Engineer: How does a binder grip a loop of exposed phenylalanines and prolines, whose rings offer no hydrogen bonds, amid polar and charged neighbors? That is the site on our target, a lipocalin family protein from Pontibacter.

Target: MKLTTIRSLLFALSILSFLTSCEKDEEDSELSRTELLTAETWNGDRILIGGQDAADYPGAANLVPDPKSLRITFNTDGTFTGQYTQNGQTIPASGNWELSEDEQTITGDFFGLASEAEIETLTTSNLNLTTTVQLPNFPFPLPAELRLVR

Starting nanobody, numbered sequentially along the chain: QVQLVESGGGPVEAGGSLRLSCAASGRTFDIALMAWFRQAPGKEREFLSVLSWGSPRASIADSVKGRFTMSRDPAKITVYLQMNGLKPEDTAVYYCAALSREGLGNSIIRLDDFDWGQGTQVTVSS

A model of the two together, with the target as the first chain:
Amino acid sequence: MKLTTIRSLLFALSILSFLTSCEKDEEDSELSRTELLTAETWNGDRILIGGQDAADYPGAANLVPDPKSLRITFNTDGTFTGQYTQNGQTIPASGNWELSEDEQTITGDFFGLASEAEIETLTTSNLNLTTTVQLPNFPFPLPAELRLVR
Amino acid sequence: QVQLVESGGGPVEAGGSLRLSCAASGRTFDIALMAWFRQAPGKEREFLSVLSWGSPRASIADSVKGRFTMSRDPAKITVYLQMNGLKPEDTAVYYCAALSREGLGNSIIRLDDFDWGQGTQVTVSS
Repeated sequence: MKLTTIRSLLFALSILSFLTSCEKDEEDSELSRTELLTAETWNGDRILIGGQDAADYPGAANLVPDPKSLRITFNTDGTFTGQYTQNGQTIPASGNWELSEDEQTITGDFFGLASEAEIETLTTSNLNLTTTVQLPNFPFPLPAELRLVR
Repeated sequence: QVQLVESGGGPVEAGGSLRLSCAASGRTFDIALMAWFRQAPGKEREFLSVLSWGSPRASIADSVKGRFTMSRDPAKITVYLQMNGLKPEDTAVYYCAALSREGLGNSIIRLDDFDWGQGTQVTVSS
């Protein structure tokens, strides 16, 4: 269908301006979402479950990683590496990651909590992800936020 | 305790849309979560969506993802359920529920720990 082709072409042009660009003249300093994600390692700051910091309630604190221990590096080749500490154990992580076509969602492995997350905030120093988790002590899935910094 | 009042239900033709509202009153300063459920005749209550009060983003159950969205208006202490592409199987009583920050602190959280509205009927005709 022609609509899909038109959207793909516009999306591809936006990505390709990262390399050679038809639009290079005005925003040389603007980073693409891929460039922001891959620039350097992200460090964990907070994990929120149901709108509450996980560290502040006993129902979730032992069920999620130590928020300050989160580390993840997104590589330009589509791989990631990382680690986190949970219950006193440091757990390495690695795998593949991918941005969705509209660049609103990342797939991968987010510290054993989720395989997919929406990007709520992405700047040079902040990465806030939202997702859904099922905690064993709760009767339905809960919204979760991973707040990372660098 | 929080009191919850749902509105916006009613009859609708298949393929149509409805927006449900749930206004909260009482001890609203302590709300942590607001959620939508539905109950079809002879069935258990089905989870549809949940929103943490500190965040504008909601989680939506897979069964209605892409058709239903949840949002909030903090000024009116109200949540909404926008339902598009309605089907006869969406016929149910729709309930709003709220959980306090204190309730989130429980070791085990059950549906009885929520405050519940009285429900609003949605009937989708073919």

Analyst: It can bury the rings against nonpolar side chains and pair with nearby polar groups. Every structure and outcome here is computed, not measured. Substitutions are always in the nanobody, and each mutant is compared with the parent, the best design so far.

Engineer: Take S107V with I109L, in CDR3. Both original residues hydrogen-bond through backbone to target N137, and I109 also lies against F138 and P139.

Analyst: The pair is computed to be unfavorable. Both bonds disappear, L109 keeps only F138, and binder L33 loses that ring. The loops probably fall out of register, though either substitution could be responsible.

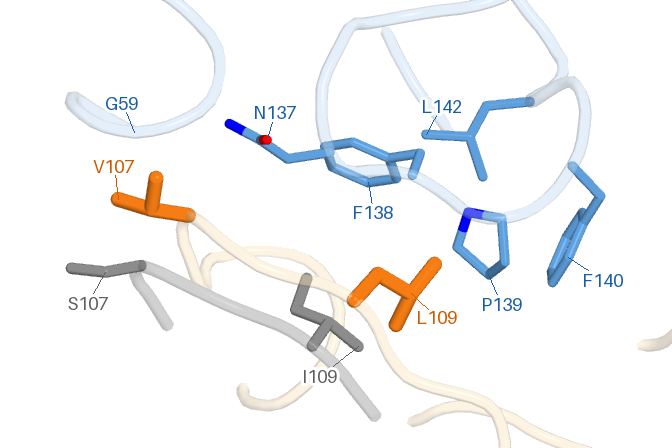
S107V and I109L near target N137, F138 and P139, with old side chains gray, new ones orange and target residues blue. Throughout, dashed lines are the polar contacts of just the one model drawn; the text goes by what most predictions agree on, which may be fewer bonds.

Engineer: What about L104D, where the leucine rests on target F138?

Analyst: The modelled interaction gets weaker. Aspartate finds no lasting partner, presumably because a short, charged side chain prefers water to an aromatic face.

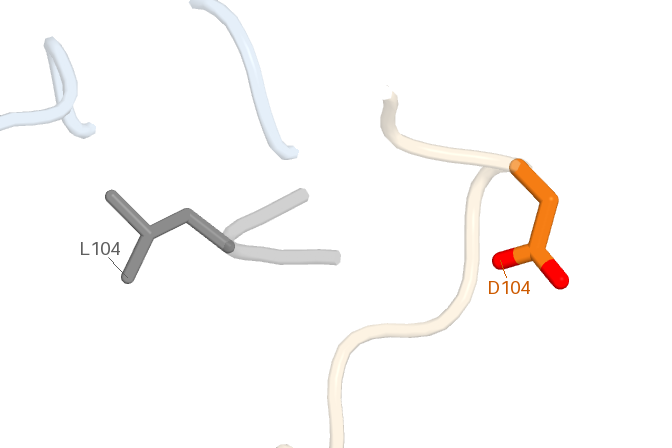
L104D, with the old binder superimposed on the new pose.

Engineer: In CDR2, V50 touches target F140 and S59 hydrogen-bonds to T132. What do V50Y and S59Q do together?

Analyst: They are predicted to destabilize the complex severely, leaving no reliable binding arrangement. Tyrosine may crowd F140, but its effect cannot be separated from glutamine's.

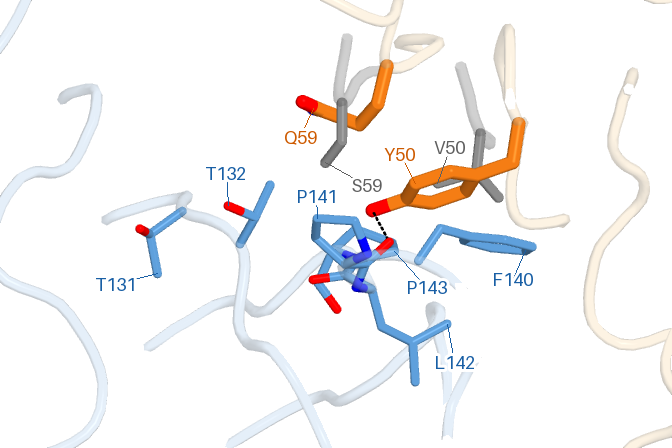
V50Y and S59Q near target T132, F140 and P141.

Engineer: And S59R with I109F, at the contacts with target T132 and N137 through P139?

Analyst: That mutant is computed to be unfavorable. R59 hydrogen-bonds to target T130 and T131, but F109 lacks the backbone pairing with N137, while binder L33 and L111 lose F138 and P139 respectively. The new bonds apparently cannot offset the looser fit.

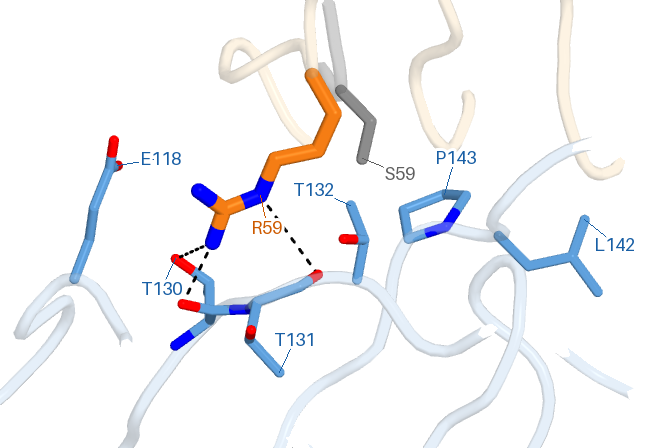
S59R near target T130, T131 and T132.

Engineer: Suppose S59T replaces that partner of target T132, while I108T replaces a residue grazing N137.

Analyst: The modelled interaction is essentially unchanged. Threonine at 59 retains a hydroxyl and the T132 bond, adding contact with target P141. T108 stays peripheral.

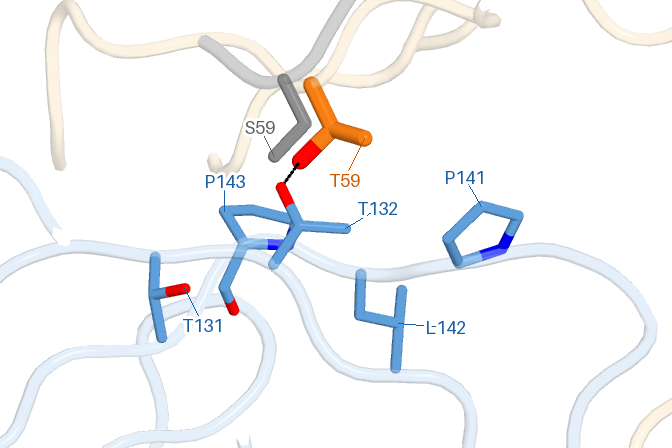
S59T near target T132 and P141.

Engineer: How does S107N fare, given the serine's backbone bond to target N137?

Analyst: It is computed to be neutral. The bond survives, so another small polar side chain seems to support the same geometry.

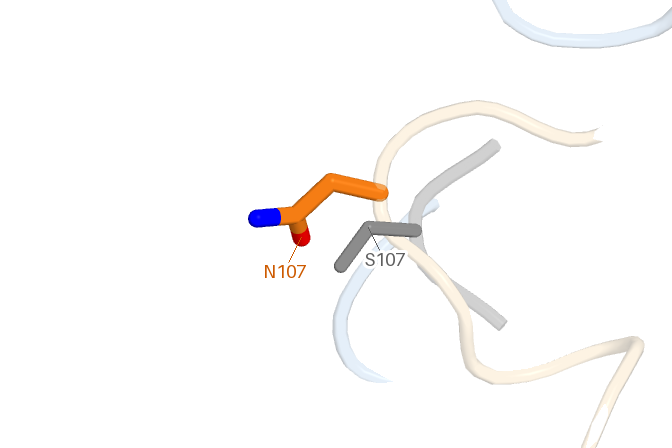
The S107N substitution in close-up.

Engineer: R110 only brushes target P139. What about R110I?

Analyst: Predicted stability holds level. Isoleucine hardly reaches P139 either, so it probably buries little extra surface.

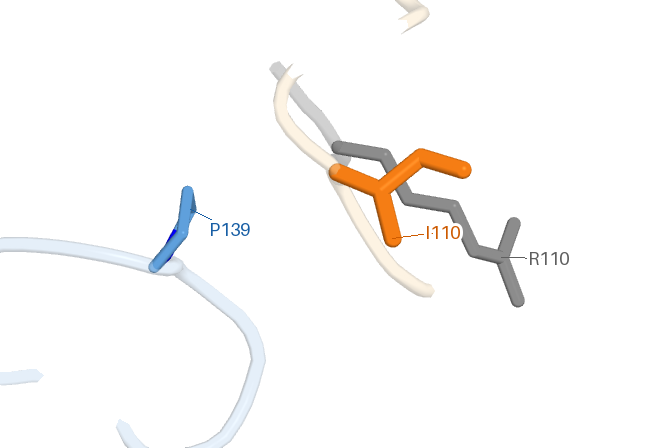
R110I beside target P139.

Engineer: Consider L104R with S107R, where the originals contact target F138 and N137 respectively.

Analyst: The modelled interaction gets far weaker, with no dependable placement of the nanobody. Losing leucine's nonpolar cover could matter, as with L104D, but the second arginine may contribute.

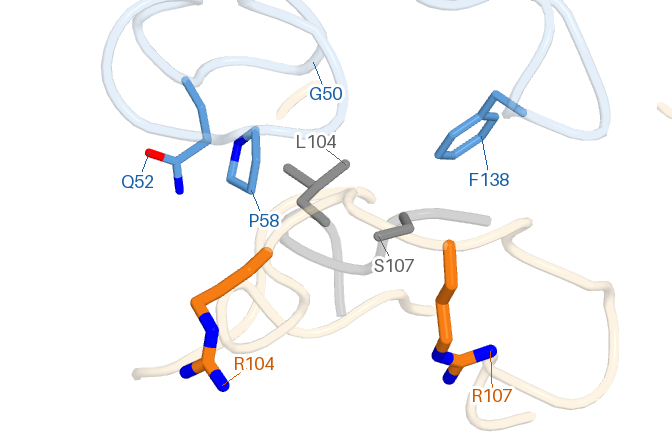
L104R and S107R superimposed on the parent's pose, near target G50, Q52, P58 and F138.

Engineer: R101 leans on target Q52. Does R101Y change anything?

Analyst: It is predicted neither to stabilize nor to destabilize the complex. Tyrosine keeps the contact and adds a hydrogen bond to Q52, perhaps merely replacing one with water.

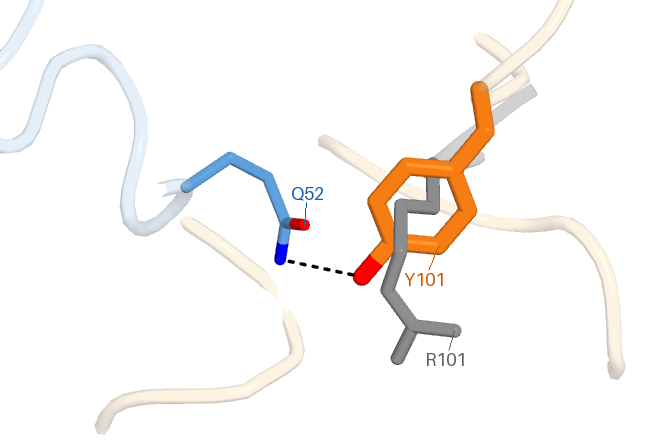
R101Y beside target Q52.

Engineer: Now I109L with L111R. I109 lies along target N137 through P139, and L111 covers P139 and F140.

Analyst: Together they are computed to be unfavorable. L109 retains its contacts this time, but R111 has no stable partner, and binder L33 and F114 lose F138. A new bond from binder S52 to target G51 apparently does not compensate. Uncovering the rings is a likely cost, although neither substitution is isolated.

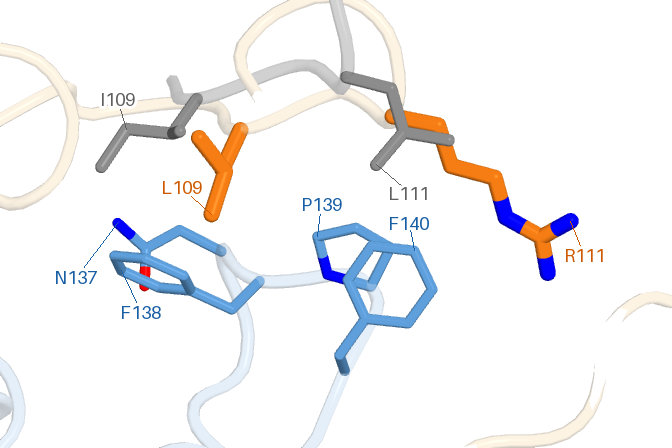
I109L and L111R near target N137 through F140.

Engineer: What of A58T with R110D? A58 has no consistent target contact, and R110 skims P139.

Analyst: These are predicted to stabilize the complex, and the mutant becomes the parent. T58 only grazes target P143 and D110 grazes P139, which explains little. Binder L33 gains target L142 and binder R57 gains P143, suggesting an indirect adjustment of the fit.

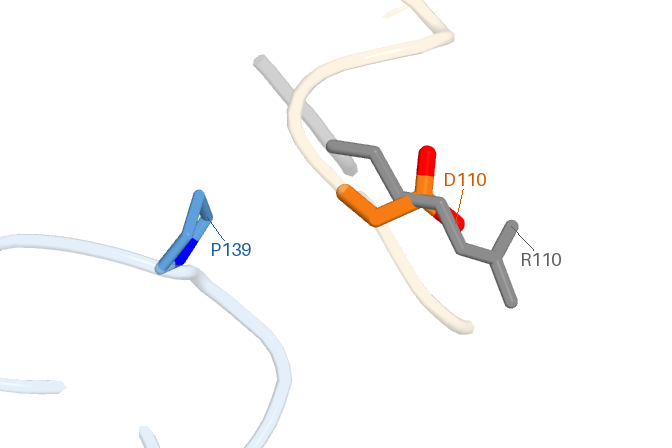
R110D beside target P139.

Engineer: On that parent, does R101G matter, removing the side chain against target Q52?

Analyst: The modelled interaction stays about the same, although glycine scarcely reaches Q52. Like R101Y, this suggests the contact contributes little here.

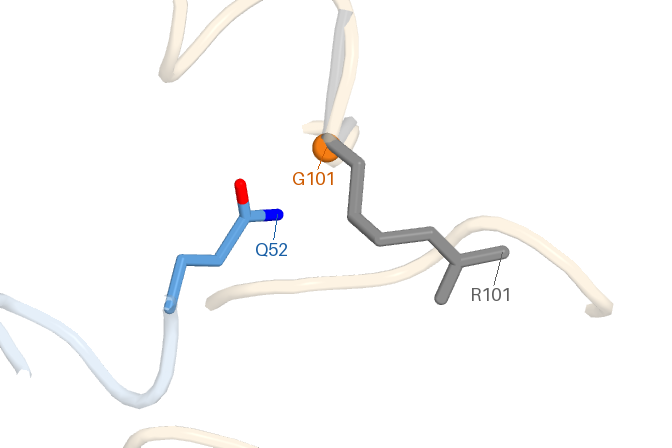
R101G beside target Q52.

Engineer: In CDR1, L33 touches target G50, F138 and L142. What happens with L33F?

Analyst: It is computed to be strongly unfavorable. Phenylalanine touches the same residues, and binder S52 even gains a bond to target G50's backbone, so the contacts do not explain it. The rigid ring may fit this space poorly.

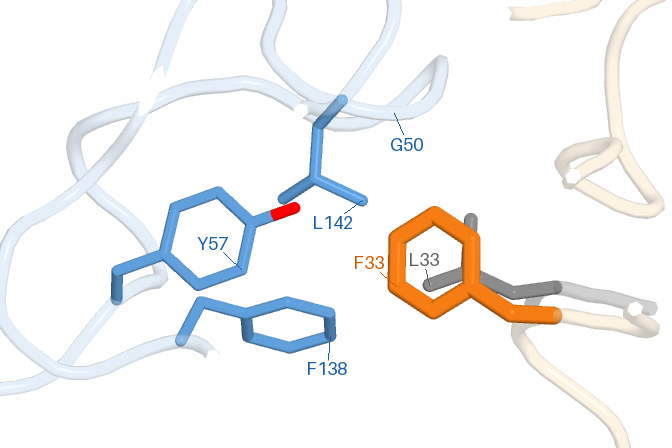
L33F among target G50, Y57, F138 and L142.

Engineer: Take G54N with I109V. G54 has no regular target partner, while I109 pairs with N137 and touches F138 and P139.

Analyst: The modelled interaction gets stronger, and both carry forward. Valine preserves those contacts, N54 just brushes target Q52, and binder L104 gains target G50. A smaller beta-branched residue may let CDR3 settle closer, but the credit could belong to either substitution.

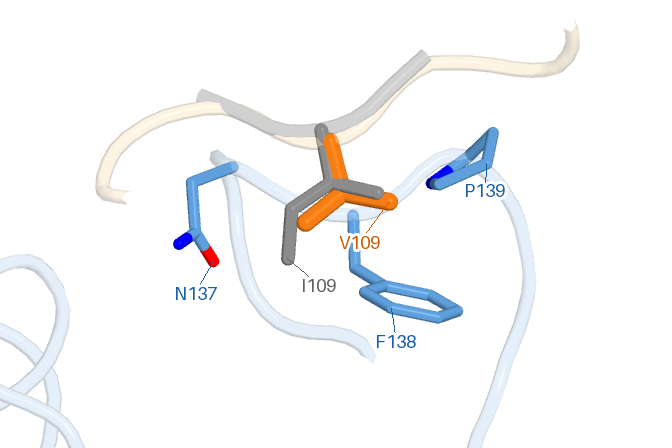
I109V beside target N137, F138 and P139.

Engineer: G105 makes only glancing contact with target Y57, P58 and G59. What about G105L?

Analyst: It is computed to be favorable and joins the parent. Leucine nestles against target Q52, D56 and Y57. Binder R101 gains a salt bridge to D56, and binder I108 settles against N137. The side chain probably fills vacant space and steadies CDR3.

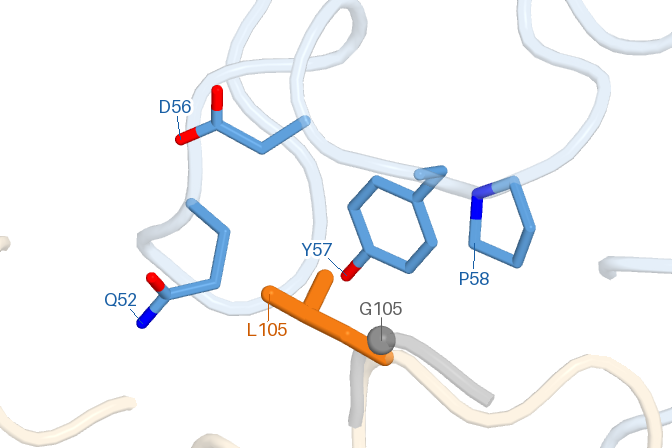
G105L near target Q52, D56, Y57 and P58.

Engineer: How about V50I with S107R? V50 touches target F140, while S107 now barely reaches P58 and N137.

Analyst: The pair is predicted to destabilize the complex. I50 adds target F138, and R107 meets P58 and bonds through backbone to N137. However, binder I108 loses N137 and L111 loses P139, so extra bulk at either position may displace neighbors.

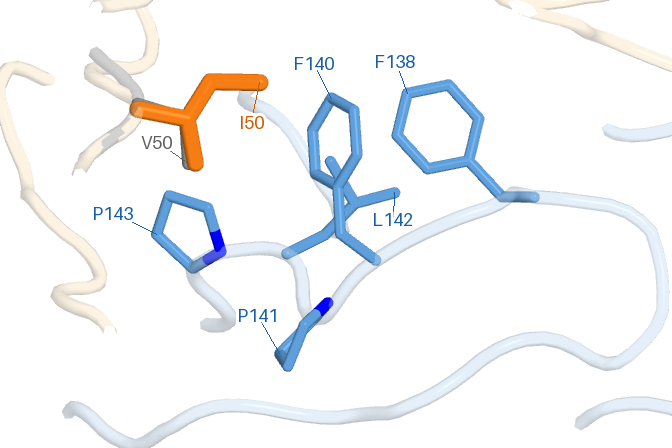
V50I near target F138, F140 and P141.

Engineer: R57 forms a salt bridge with target E145 and touches E120, T130 and P143. What does R57S do?

Analyst: It is computed to be roughly neutral, so the parent stays. Serine keeps only a faint P143 contact, while binder S55 gains a hydrogen bond to target R147. That may compensate, or the salt bridge may be worth little.

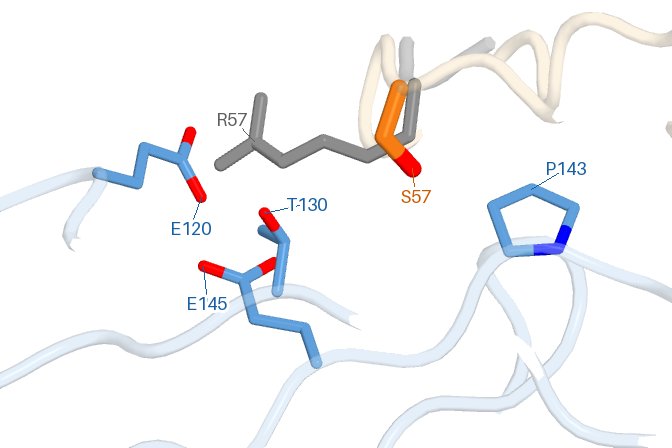
R57S near target E120, T130, P143 and E145.

Engineer: Which design comes out best overall?

Analyst: The one carrying G54N, A58T, G105L, I109V and R110D. Its modelled interaction is far stronger than the starting design's, and its interface is confidently predicted.

Final nanobody: QVQLVESGGGPVEAGGSLRLSCAASGRTFDIALMAWFRQAPGKEREFLSVLSWNSPRTSIADSVKGRFTMSRDPAKITVYLQMNGLKPEDTAVYYCAALSREGLLNSIVDLDDFDWGQGTQVTVSS

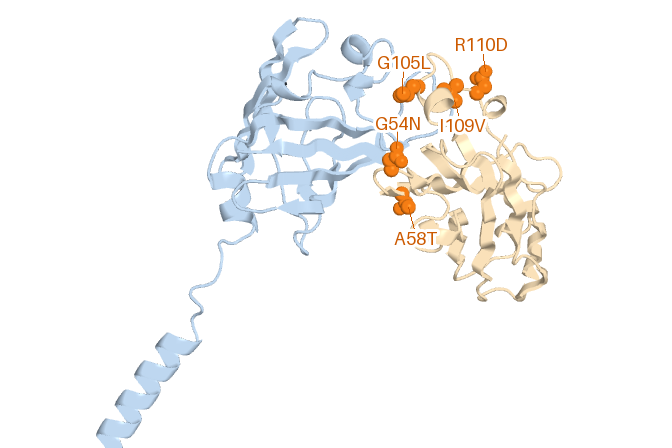
The final complex, with the target pale blue, the binder pale orange and side chains that differ from the start as orange spheres.

Engineer: So what does this target want from a binder?

Analyst: The predictions favor a close, nonpolar cradle for target F138, P139 and F140. Binder L33, L99, L104 and V109 surround F138, L111 covers P139, and F37, F47, V50 and F114 meet F140. They also favor leucine at 105 against target Y57, a beta-branched aliphatic residue at 109 with its backbone paired to N137, and serine or threonine at 59 for T132. Binder positions 57, 101 and 110 tolerate variety, judging by earlier parents for the latter two.

The computed outcomes argue against phenylalanine at 33 and aspartate at 104. Less certainly, because the substitutions came in pairs, they discourage extra bulk at 50 and arginine at 104 or 111. Added polar contacts are not predicted to help when the fit around the target's rings loosens.